Redesigning a minibinder against a biotin carboxyl carrier protein

The surface this binder covers is a stretch of beta strands rich in leucine, isoleucine, valine and aromatic side chains, bordered by loops and charged residues. It belongs to the biotin carboxyl carrier protein subunit of acetyl-CoA carboxylase from Lewinellaceae. Nothing here has been assayed: the structures and all effects on binding are a model's predictions.

Target sequence: MNNNLKILVNDQWEWDAASIGEADLIPDGDNRFHLIRGGKTYHAELLAADLDNRSYTIRIGGENFTVRLENELDQLINQMGLKAGKAHVMKDVRAPMPGLVLQLLVNPGDKVAKDDPLLILEAMKMENVLKATGEGTVKSLRVKKGAVVEKGAVLLEME

Starting binder sequence: PLGYKDMSFLEQLSYLSENGGKTFRRALRESKGKSVREVAEEVLERDYQESRLALFAVFDKLNN

Predicted starting complex, target first:
């Protein structure tokens, strides 16, 4: 697999990821670090990590740096604009068993397709991922993280 | 985050939902035979490695 990961700093300076040198990274508080290599030291703060966009914001000496990671193959796939061709409109999502809502993975207004994870339910000492049975749009969330639900309880309303 | 191994499982889920929700959902959809805990750890490890790489890139920028 040929991954040509490119790294862009402030959309101006570009490196291949393979050319980036490692440094010592010593924690110095929440999201703060000493960054040390070759007798040089910087105090850095990781202000943001956006995993979905592969974008990271770092502050050193009062100056902010935005770092983006790009994989050319992923960019081409996203440009193809893949659509789900056929759809079965799903009904409201109900709990298949009693359990505890550990995490909601969607918000009102989100569009979903078949097999998309919707929420995580803890039941029978296992984490169960409840997935969409068809396409639809989330109308509302009927439960919150931490809710204890019974079999058949409505978890999500669909439009 | 760089300290994700010190986070409880529930803290990990919250972080992923807020900072990598699309990535986490895709990983959950595509996983086979992996627990939610295993998938969460894999995505958090990617976040950890990419965060480190970003910091090192800024170091290189400052010394270039």
């Amino acid at each position: 697999m040929n991954n040509n990961l490119k790294i862009l700093v402030n959309d101006q300076w570009e490196w291949d990821a393979a050319s980036i040198g490692e440094a010592d990274l010593i924690p110095d508080g929440d999201n703060r670090f000493h960054l040390i290599r070759g007798g040089k030291t910087y105090h850095a703060e990781l202000l943001a990590a956006d995993l979905d966009n592969r974008s990271y914001t770092i502050r050193i000496g009062g100056e902010n740096f935005t770092v983006r990671l790009e994989n050319e193959l992923d960019q081409l796939i996203n440009q193809m604009g893949l659509k789900a061709g056929k759809a079965h409109v799903m009904k409201d999502v109900r709990a298949p068993m009693p359990g505890l809502v550990l995490q909601l993975l969607v918000n009102p207004g989100d569009k979903v397709a078949k097999d998309d994870p919707l929420l995580i339910l803890e039941a029978m000492k296992m984490e169960n991922v409840l997935k969409a049975t068809g396409e639809g749009t989330v109308k509302s969330l009927r439960v919150k993280k931490g809710a204890v639900v019974e079999k058949g309880a409505v978890l999500l309303e669909m439009e | 985050p760089l300290g994700y191994k010190d986070m409880s499982f529930l803290e990990q889920l919250s972080y992923l939902s807020e900072n990598g929700g699309k990535t986490f959902r895709r990983a959950l959809r595509e996983s086979k035979g992996k627990s939610v805990r295993e998938v969460a750890e894999e995505v958090l490890e990617r976040d950890y490695q990419e965060s480190r790489l970003a910091l090192f890139a800024v170091f290189d920028k400052l010394n270039n």

The binder has 64 residues and three helices. Helix 3 lays L53, A54, L55, V58, F59 and L62 against the target's hydrophobic strands. Helices 1 and 2 meet the loop bearing target L51 and D52, along with a patch around target Q103, L105 and I120. Each variant is made from the running best, initially the starting design, and compared with it. Residues belong to the binder unless marked as the target's.

1. D47V with L55R gives a large predicted loss. In the starting design, D47 rests against target L51, and L55 sits among target L25, L35 and I58, both from helix 3. The variant cannot be placed reliably, so its contacts are unknown. Burying a charged arginine among hydrocarbon side chains is a plausible cost, though D47V may contribute.

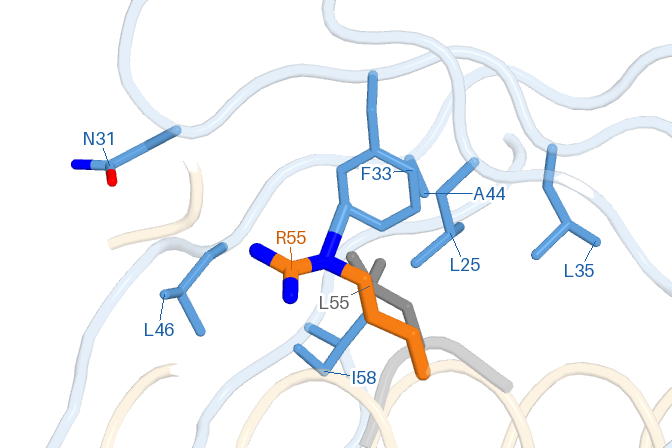
L55R near target L25, L35 and I58, with the old side chain in gray, the new one in orange and target residues in blue. These views use one predicted model apiece and draw its polar contacts as dashes; the discussion ignores those that don't recur across predictions.

2. N63S leaves predicted binding about the same. At the end of helix 3, asparagine touches and hydrogen-bonds to target K40 and Y42. Serine makes only a backbone hydrogen bond to target K40, while the backbone of L62 picks up target Y42. The asparagine side chain seems dispensable, but the replacement is not carried forward.

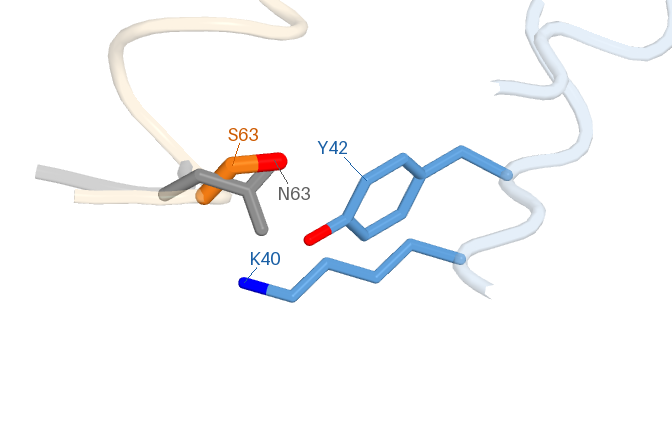
N63S beside target K40 and Y42.

3. V43L with L62Y underperforms in silico. Both lie in helix 3. Position 43 only grazes target L51 with either side chain, and tyrosine at 62 meets the same target Y42, I60 and F65 as leucine. Elsewhere, L53 loses target I20. The larger ring may fit its site less comfortably, but the contacts offer no clear explanation.

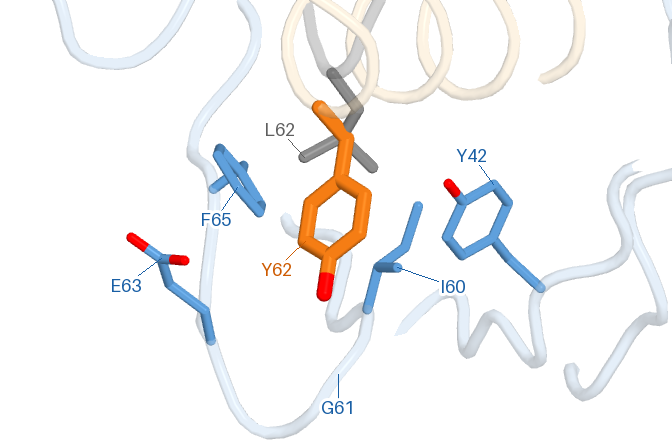
L62Y among target Y42, I60 and F65.

4. With F24V, the model sees no appreciable change. The helix 2 phenylalanine lies against target L105 and I120, whereas the shorter valine makes no lasting contact. Y15 gains contact with target L51, which may compensate, or the ring may simply contribute little. The running best keeps F24.

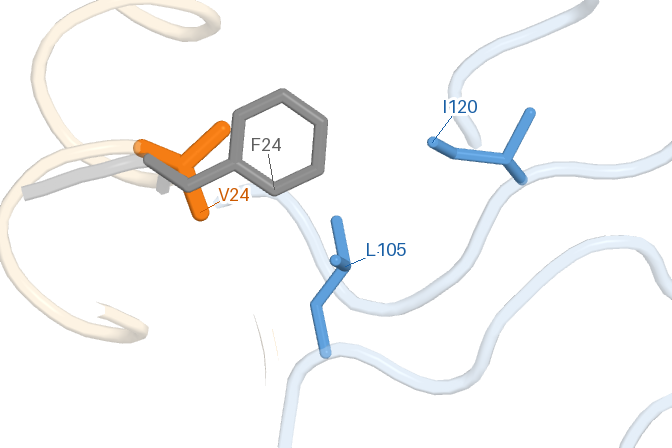
F24V beside target L105 and I120.

5. T23Y performs on a par with the running best in silico. This helix 2 threonine hydrogen-bonds to target D52 through both backbone and side chain. Tyrosine keeps only the backbone bond, and R46 loses its bond to the backbone of target L51. The lost bonds apparently add little here, as is common when water can replace a polar partner. T23 stays.

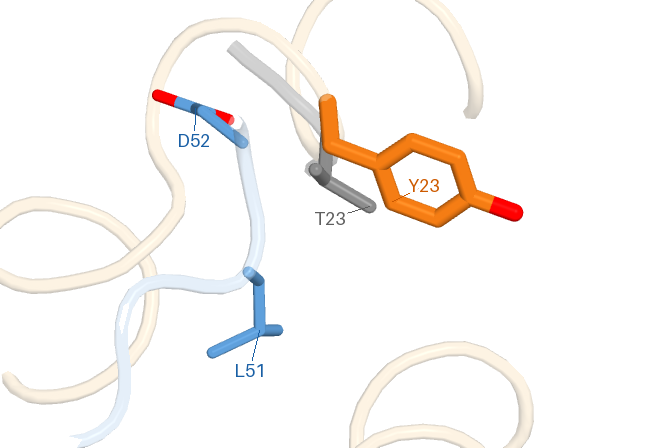
T23Y next to target L51 and D52.

6. G21P with E50D gives a large predicted gain. In helix 2, proline gives up glycine's backbone hydrogen bond to target D52 but may stiffen the start of the helix. In helix 3, the shorter aspartate keeps the salt bridge to target R54 and the packing against target Y56 and L69, while the hydrogen bond to target Y56 passes to D47. Y15 now meets target L51, and T23 bonds to that residue's backbone. This suggests a closer fit around the loop, though neither replacement can be credited alone. Both enter the running best.

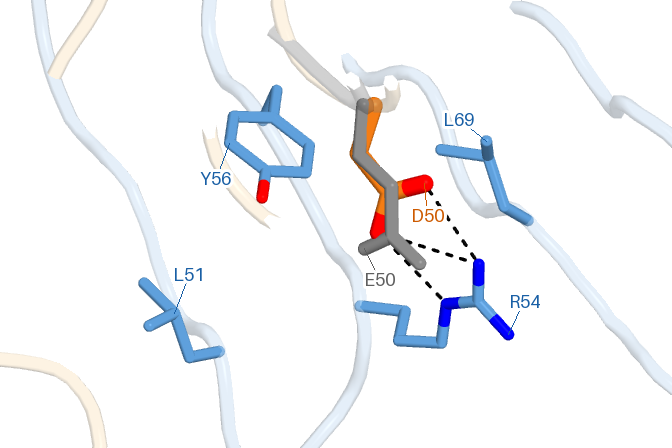
E50D with target L51, R54, Y56 and L69.

7. L2F with R46Y is much less likely to bind, by the model. L2, in the opening loop, touches target F33. R46, in helix 3, hydrogen-bonds to the backbone of target L51 and lies against target R54 despite their like charges. Removing that repulsion might look helpful, but the variant has no dependable binding pose, leaving the cause of the loss unresolved.

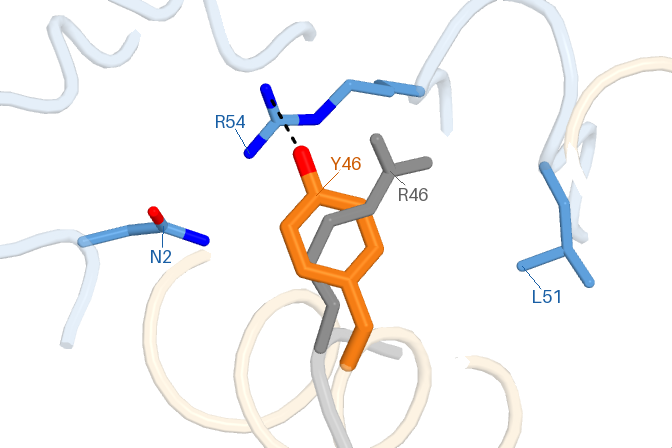
R46Y near target N2, L51 and R54.

8. Predicted binding is far weaker for A57Y with L62M, both in helix 3. Alanine only brushes target I7, V9, W15 and I20, and tyrosine presses against them all. Methionine keeps target I60 and F65 but loses target Y42, and L53 loses target I7. The ring may crowd the helix out of its preferred seat: added contacts need not mean a better fit.

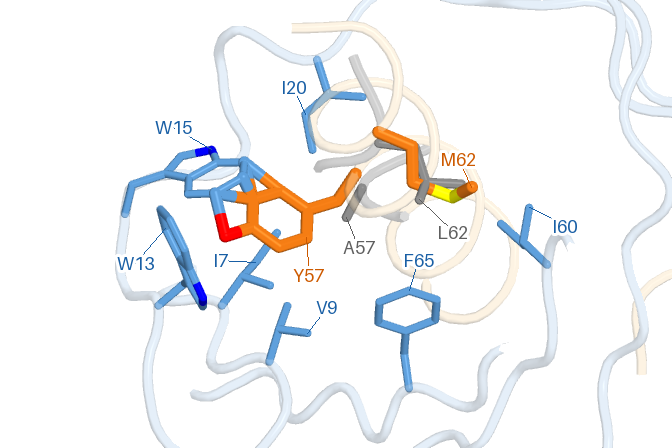
A57Y and L62M with target I7, V9, W15, I20, I60 and F65.

9. L2K with S51M is neutral in silico. Lysine leaves target F33 and scarcely reaches target D30. In helix 3, methionine settles against target F33, L46 and Y56, where serine made only glancing contact. Some polar links disappear, including the salt bridge from R52 to target E22. Gains and losses may cancel, and neither replacement is kept.

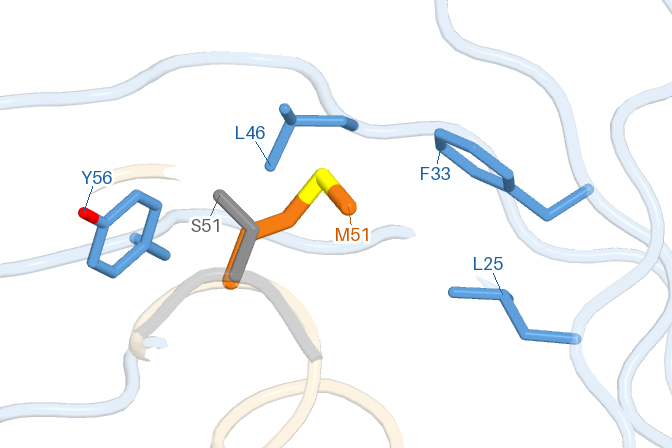
S51M among target L25, F33, L46 and Y56.

10. P21A with R52Y underperforms by a wide margin in silico. Alanine, like proline, hardly touches the target. In helix 3, tyrosine trades the salt bridge with target E22 for packing against target L25 and hydrogen bonds to the backbone of target G21 and A23. Meanwhile L55 loses target L35. Either the loss of proline's rigidity or disturbed packing near the new ring could be responsible.

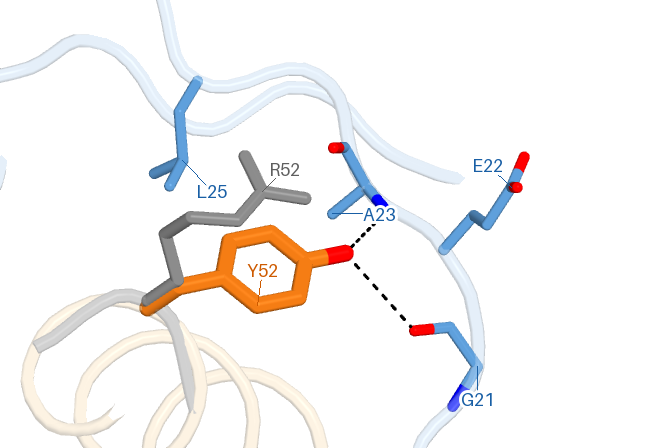
R52Y beside target G21, E22, A23 and L25.

11. A large predicted loss follows G20K with D50W. Tryptophan spreads across target L5, L51, R54, Y56 and L69 but cannot form aspartate's salt bridge. Lysine, in the loop before helix 2, reaches target A49 and L51, where glycine made little contact. Both Y15 and the backbone of N19 lose their hold on target L51. The missing charge pair and a distorted loop are each plausible causes.

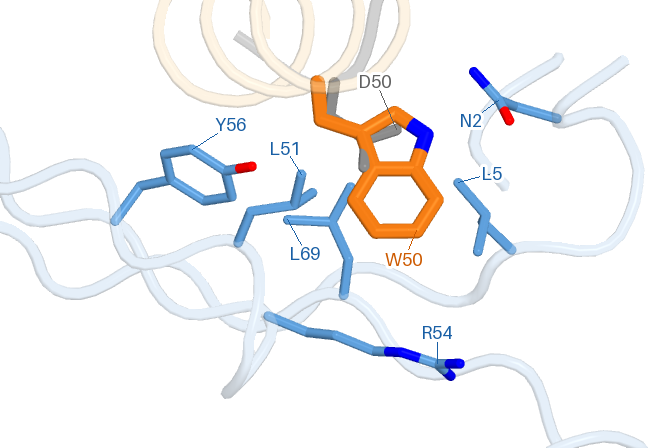
D50W with target L5, L51, R54, Y56 and L69.

12. L2W with G20Y makes predicted binding much weaker. Both loop positions gain contacts: tryptophan adds target L25 to target F33, and tyrosine lies against target A49 and L51. Yet in helix 1, L13 and S17 lose target Q103, and Y15 loses target L51. As in variant 11, a side chain at position 20 may unsettle the neighboring helix.

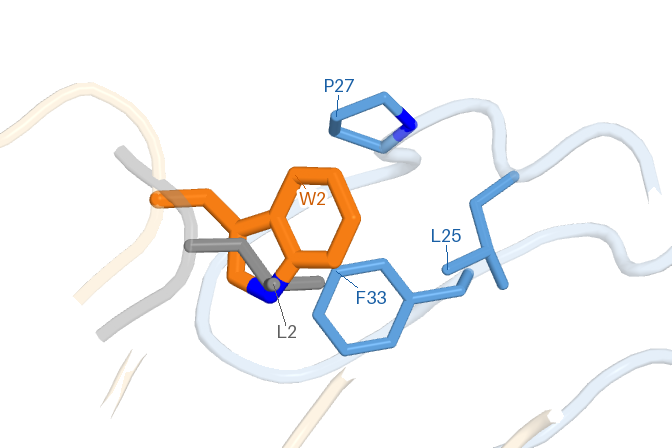
L2W near target L25, P27 and F33.

13. The model rates R37N with D50I far less likely to bind. These helix 3 replacements remove the charges behind the salt bridges from binder R37 to target E127 and from binder D50 to target R54. No trustworthy pose emerges to show new contacts. Lost charge pairing is a reasonable inference, although the two positions cannot be separated.

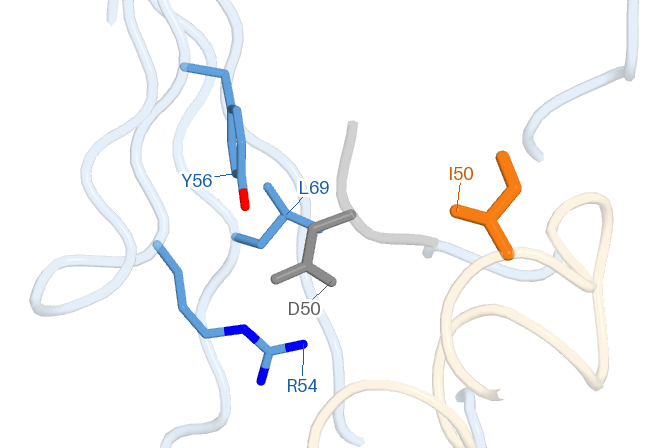
D50I near target R54, Y56 and L69, with the variant laid onto the earlier design's pose.

14. V36Q with A57L produces a large predicted loss. Within helix 3, glutamine loses valine's contact with target E127, while leucine reaches target I7, A17 and I20. The binder shifts, and F9 and L13 in helix 1 lose contacts. Together with variant 8, this suggests little room at position 57, though each variant carries a second replacement.

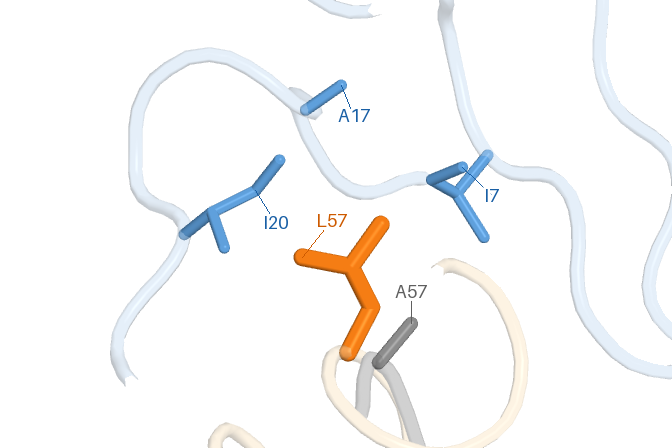
A57L near target I7, A17 and I20, with the old binder laid onto the new pose.

15. L62F alone weakens predicted binding. Phenylalanine meets target Y42, I60 and F65 just as leucine does, while binder R37 loses its packing against target E127. With tyrosine also part of a loss in variant 3, the site appears to prefer leucine's branched shape to a flat ring, a distinction that the contacts alone do not show.

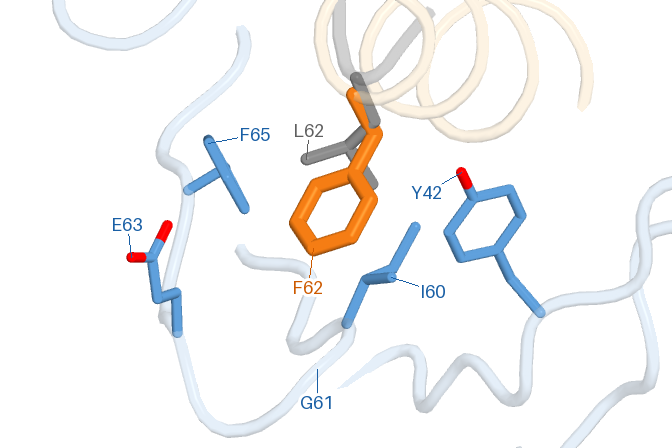
L62F among target Y42, I60 and F65.

16. D60E outperforms the running best in silico. Glutamate preserves this helix 3 position's salt bridge to target R37, hydrogen bond to the backbone of target G21 and contact with target W15. It also reaches target I20, and neighboring K61 gains target V9. The extra methylene probably adds packing without sacrificing the acid's partners. E60 is carried forward.

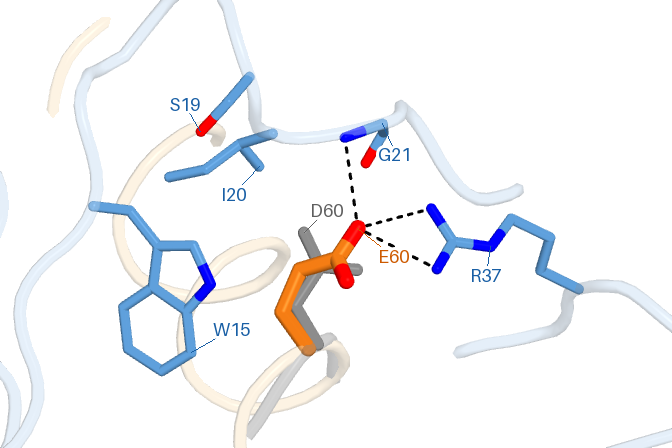
D60E with target W15, I20, G21 and R37.

17. For A54F with E60M, predicted binding is far weaker. A54, in helix 3, sits directly against target Y56 and V67, where a phenyl ring may not fit. Methionine cannot reproduce the salt bridge from E60 to target R37. Either could be costly, but the variant's placement is too uncertain to tell.

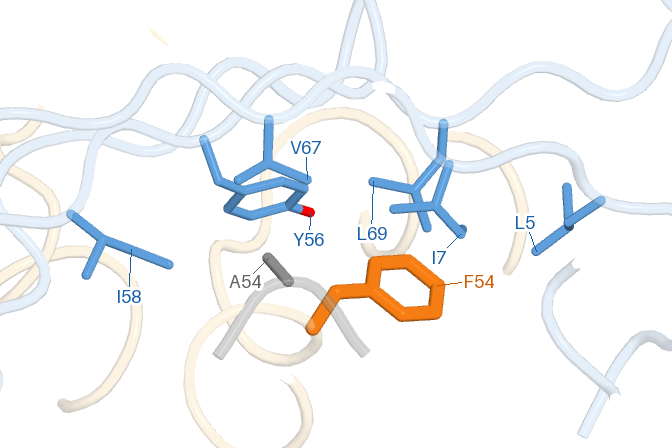
A54F near target Y56, I58, V67 and L69, with the variant laid onto the earlier design's pose.

18. G20H with R46L strongly underperforms in silico. Histidine contacts target D50 and L51 and hydrogen-bonds to the latter's backbone. Leucine touches target L51 and removes the like charge near target R54, but forfeits arginine's hydrogen bond. Y15, S17 and N19 lose the same contacts as in variant 11, again suggesting that the loop needs glycine, although R46L may share the blame.

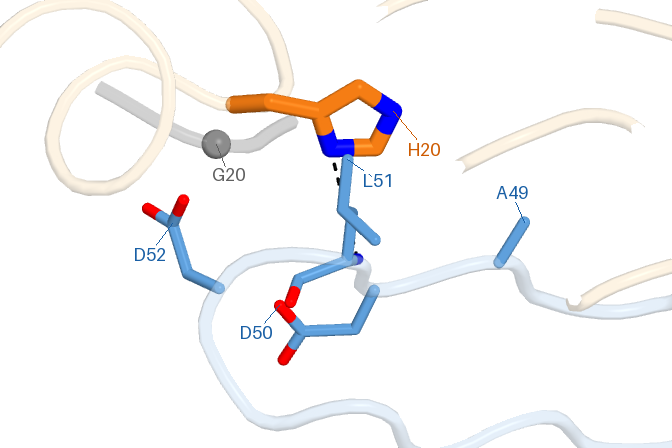
G20H beside target A49, D50, L51 and D52.

19. K22E with F59L is more likely to bind, by the model. In helix 2, glutamate keeps lysine's packing and backbone hydrogen bond with target D52. In helix 3, leucine keeps phenylalanine's partners, target L35, R37 and Y42. These unchanged contacts do not explain the gain. A small adjustment in fit is possible, since L2 gains target L25 and V58 gains target I60, though other contacts are lost. Both replacements join the running best.

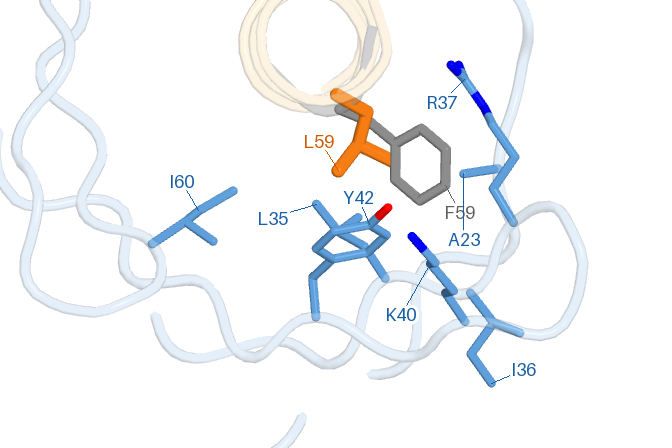
F59L with target L35, R37 and Y42.

The best design overall carries G21P, K22E, E50D, F59L and D60E. Its predicted binding is far stronger than that of the starting design, and its interface is modelled with confidence.

Final binder sequence: PLGYKDMSFLEQLSYLSENGPETFRRALRESKGKSVREVAEEVLERDYQDSRLALFAVLEKLNN

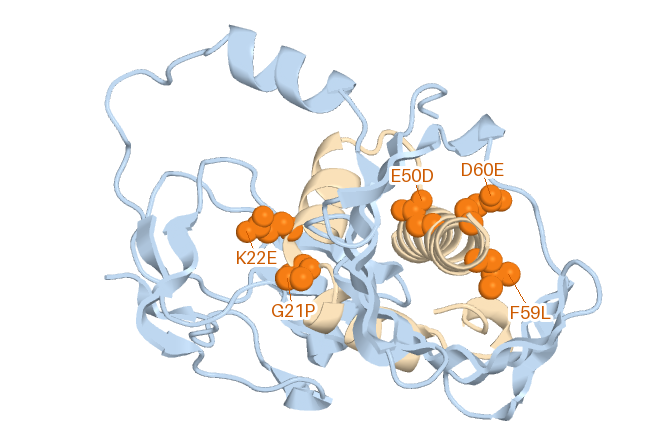
The whole final complex, with the target in pale blue, the binder in pale orange and side chains that differ from the start as orange spheres.

Against this target, the predictions favor a helix 3 that covers the hydrophobic strands with mostly aliphatic side chains: leucine at 53, 55, 59 and 62, valine at 58 and alanine at 54 and 57. They favor acids flanking that face, with aspartate at 50 pairing with target R54 and glutamate at 60 with target R37. Around target L51 and D52, the favored arrangement is glycine at 20 and proline at 21, with hydrogen bonds from N19, E22, T23 and R46. Positions 23, 24 and 63 each tolerate the replacement tried. Of the retained replacements, only D60E shows its predicted benefit in isolation.

The predictions disfavor aromatic rings at 62. Less certainly, because these changes come paired with others, they also disfavor replacing G20, enlarging 54 or 57, placing a charge at 55, replacing R46 and removing the acid at 50 or 60. Larger side chains often add contacts locally while others vanish elsewhere, so the modelled preference is for compact packing that keeps both acids paired and all three helices seated.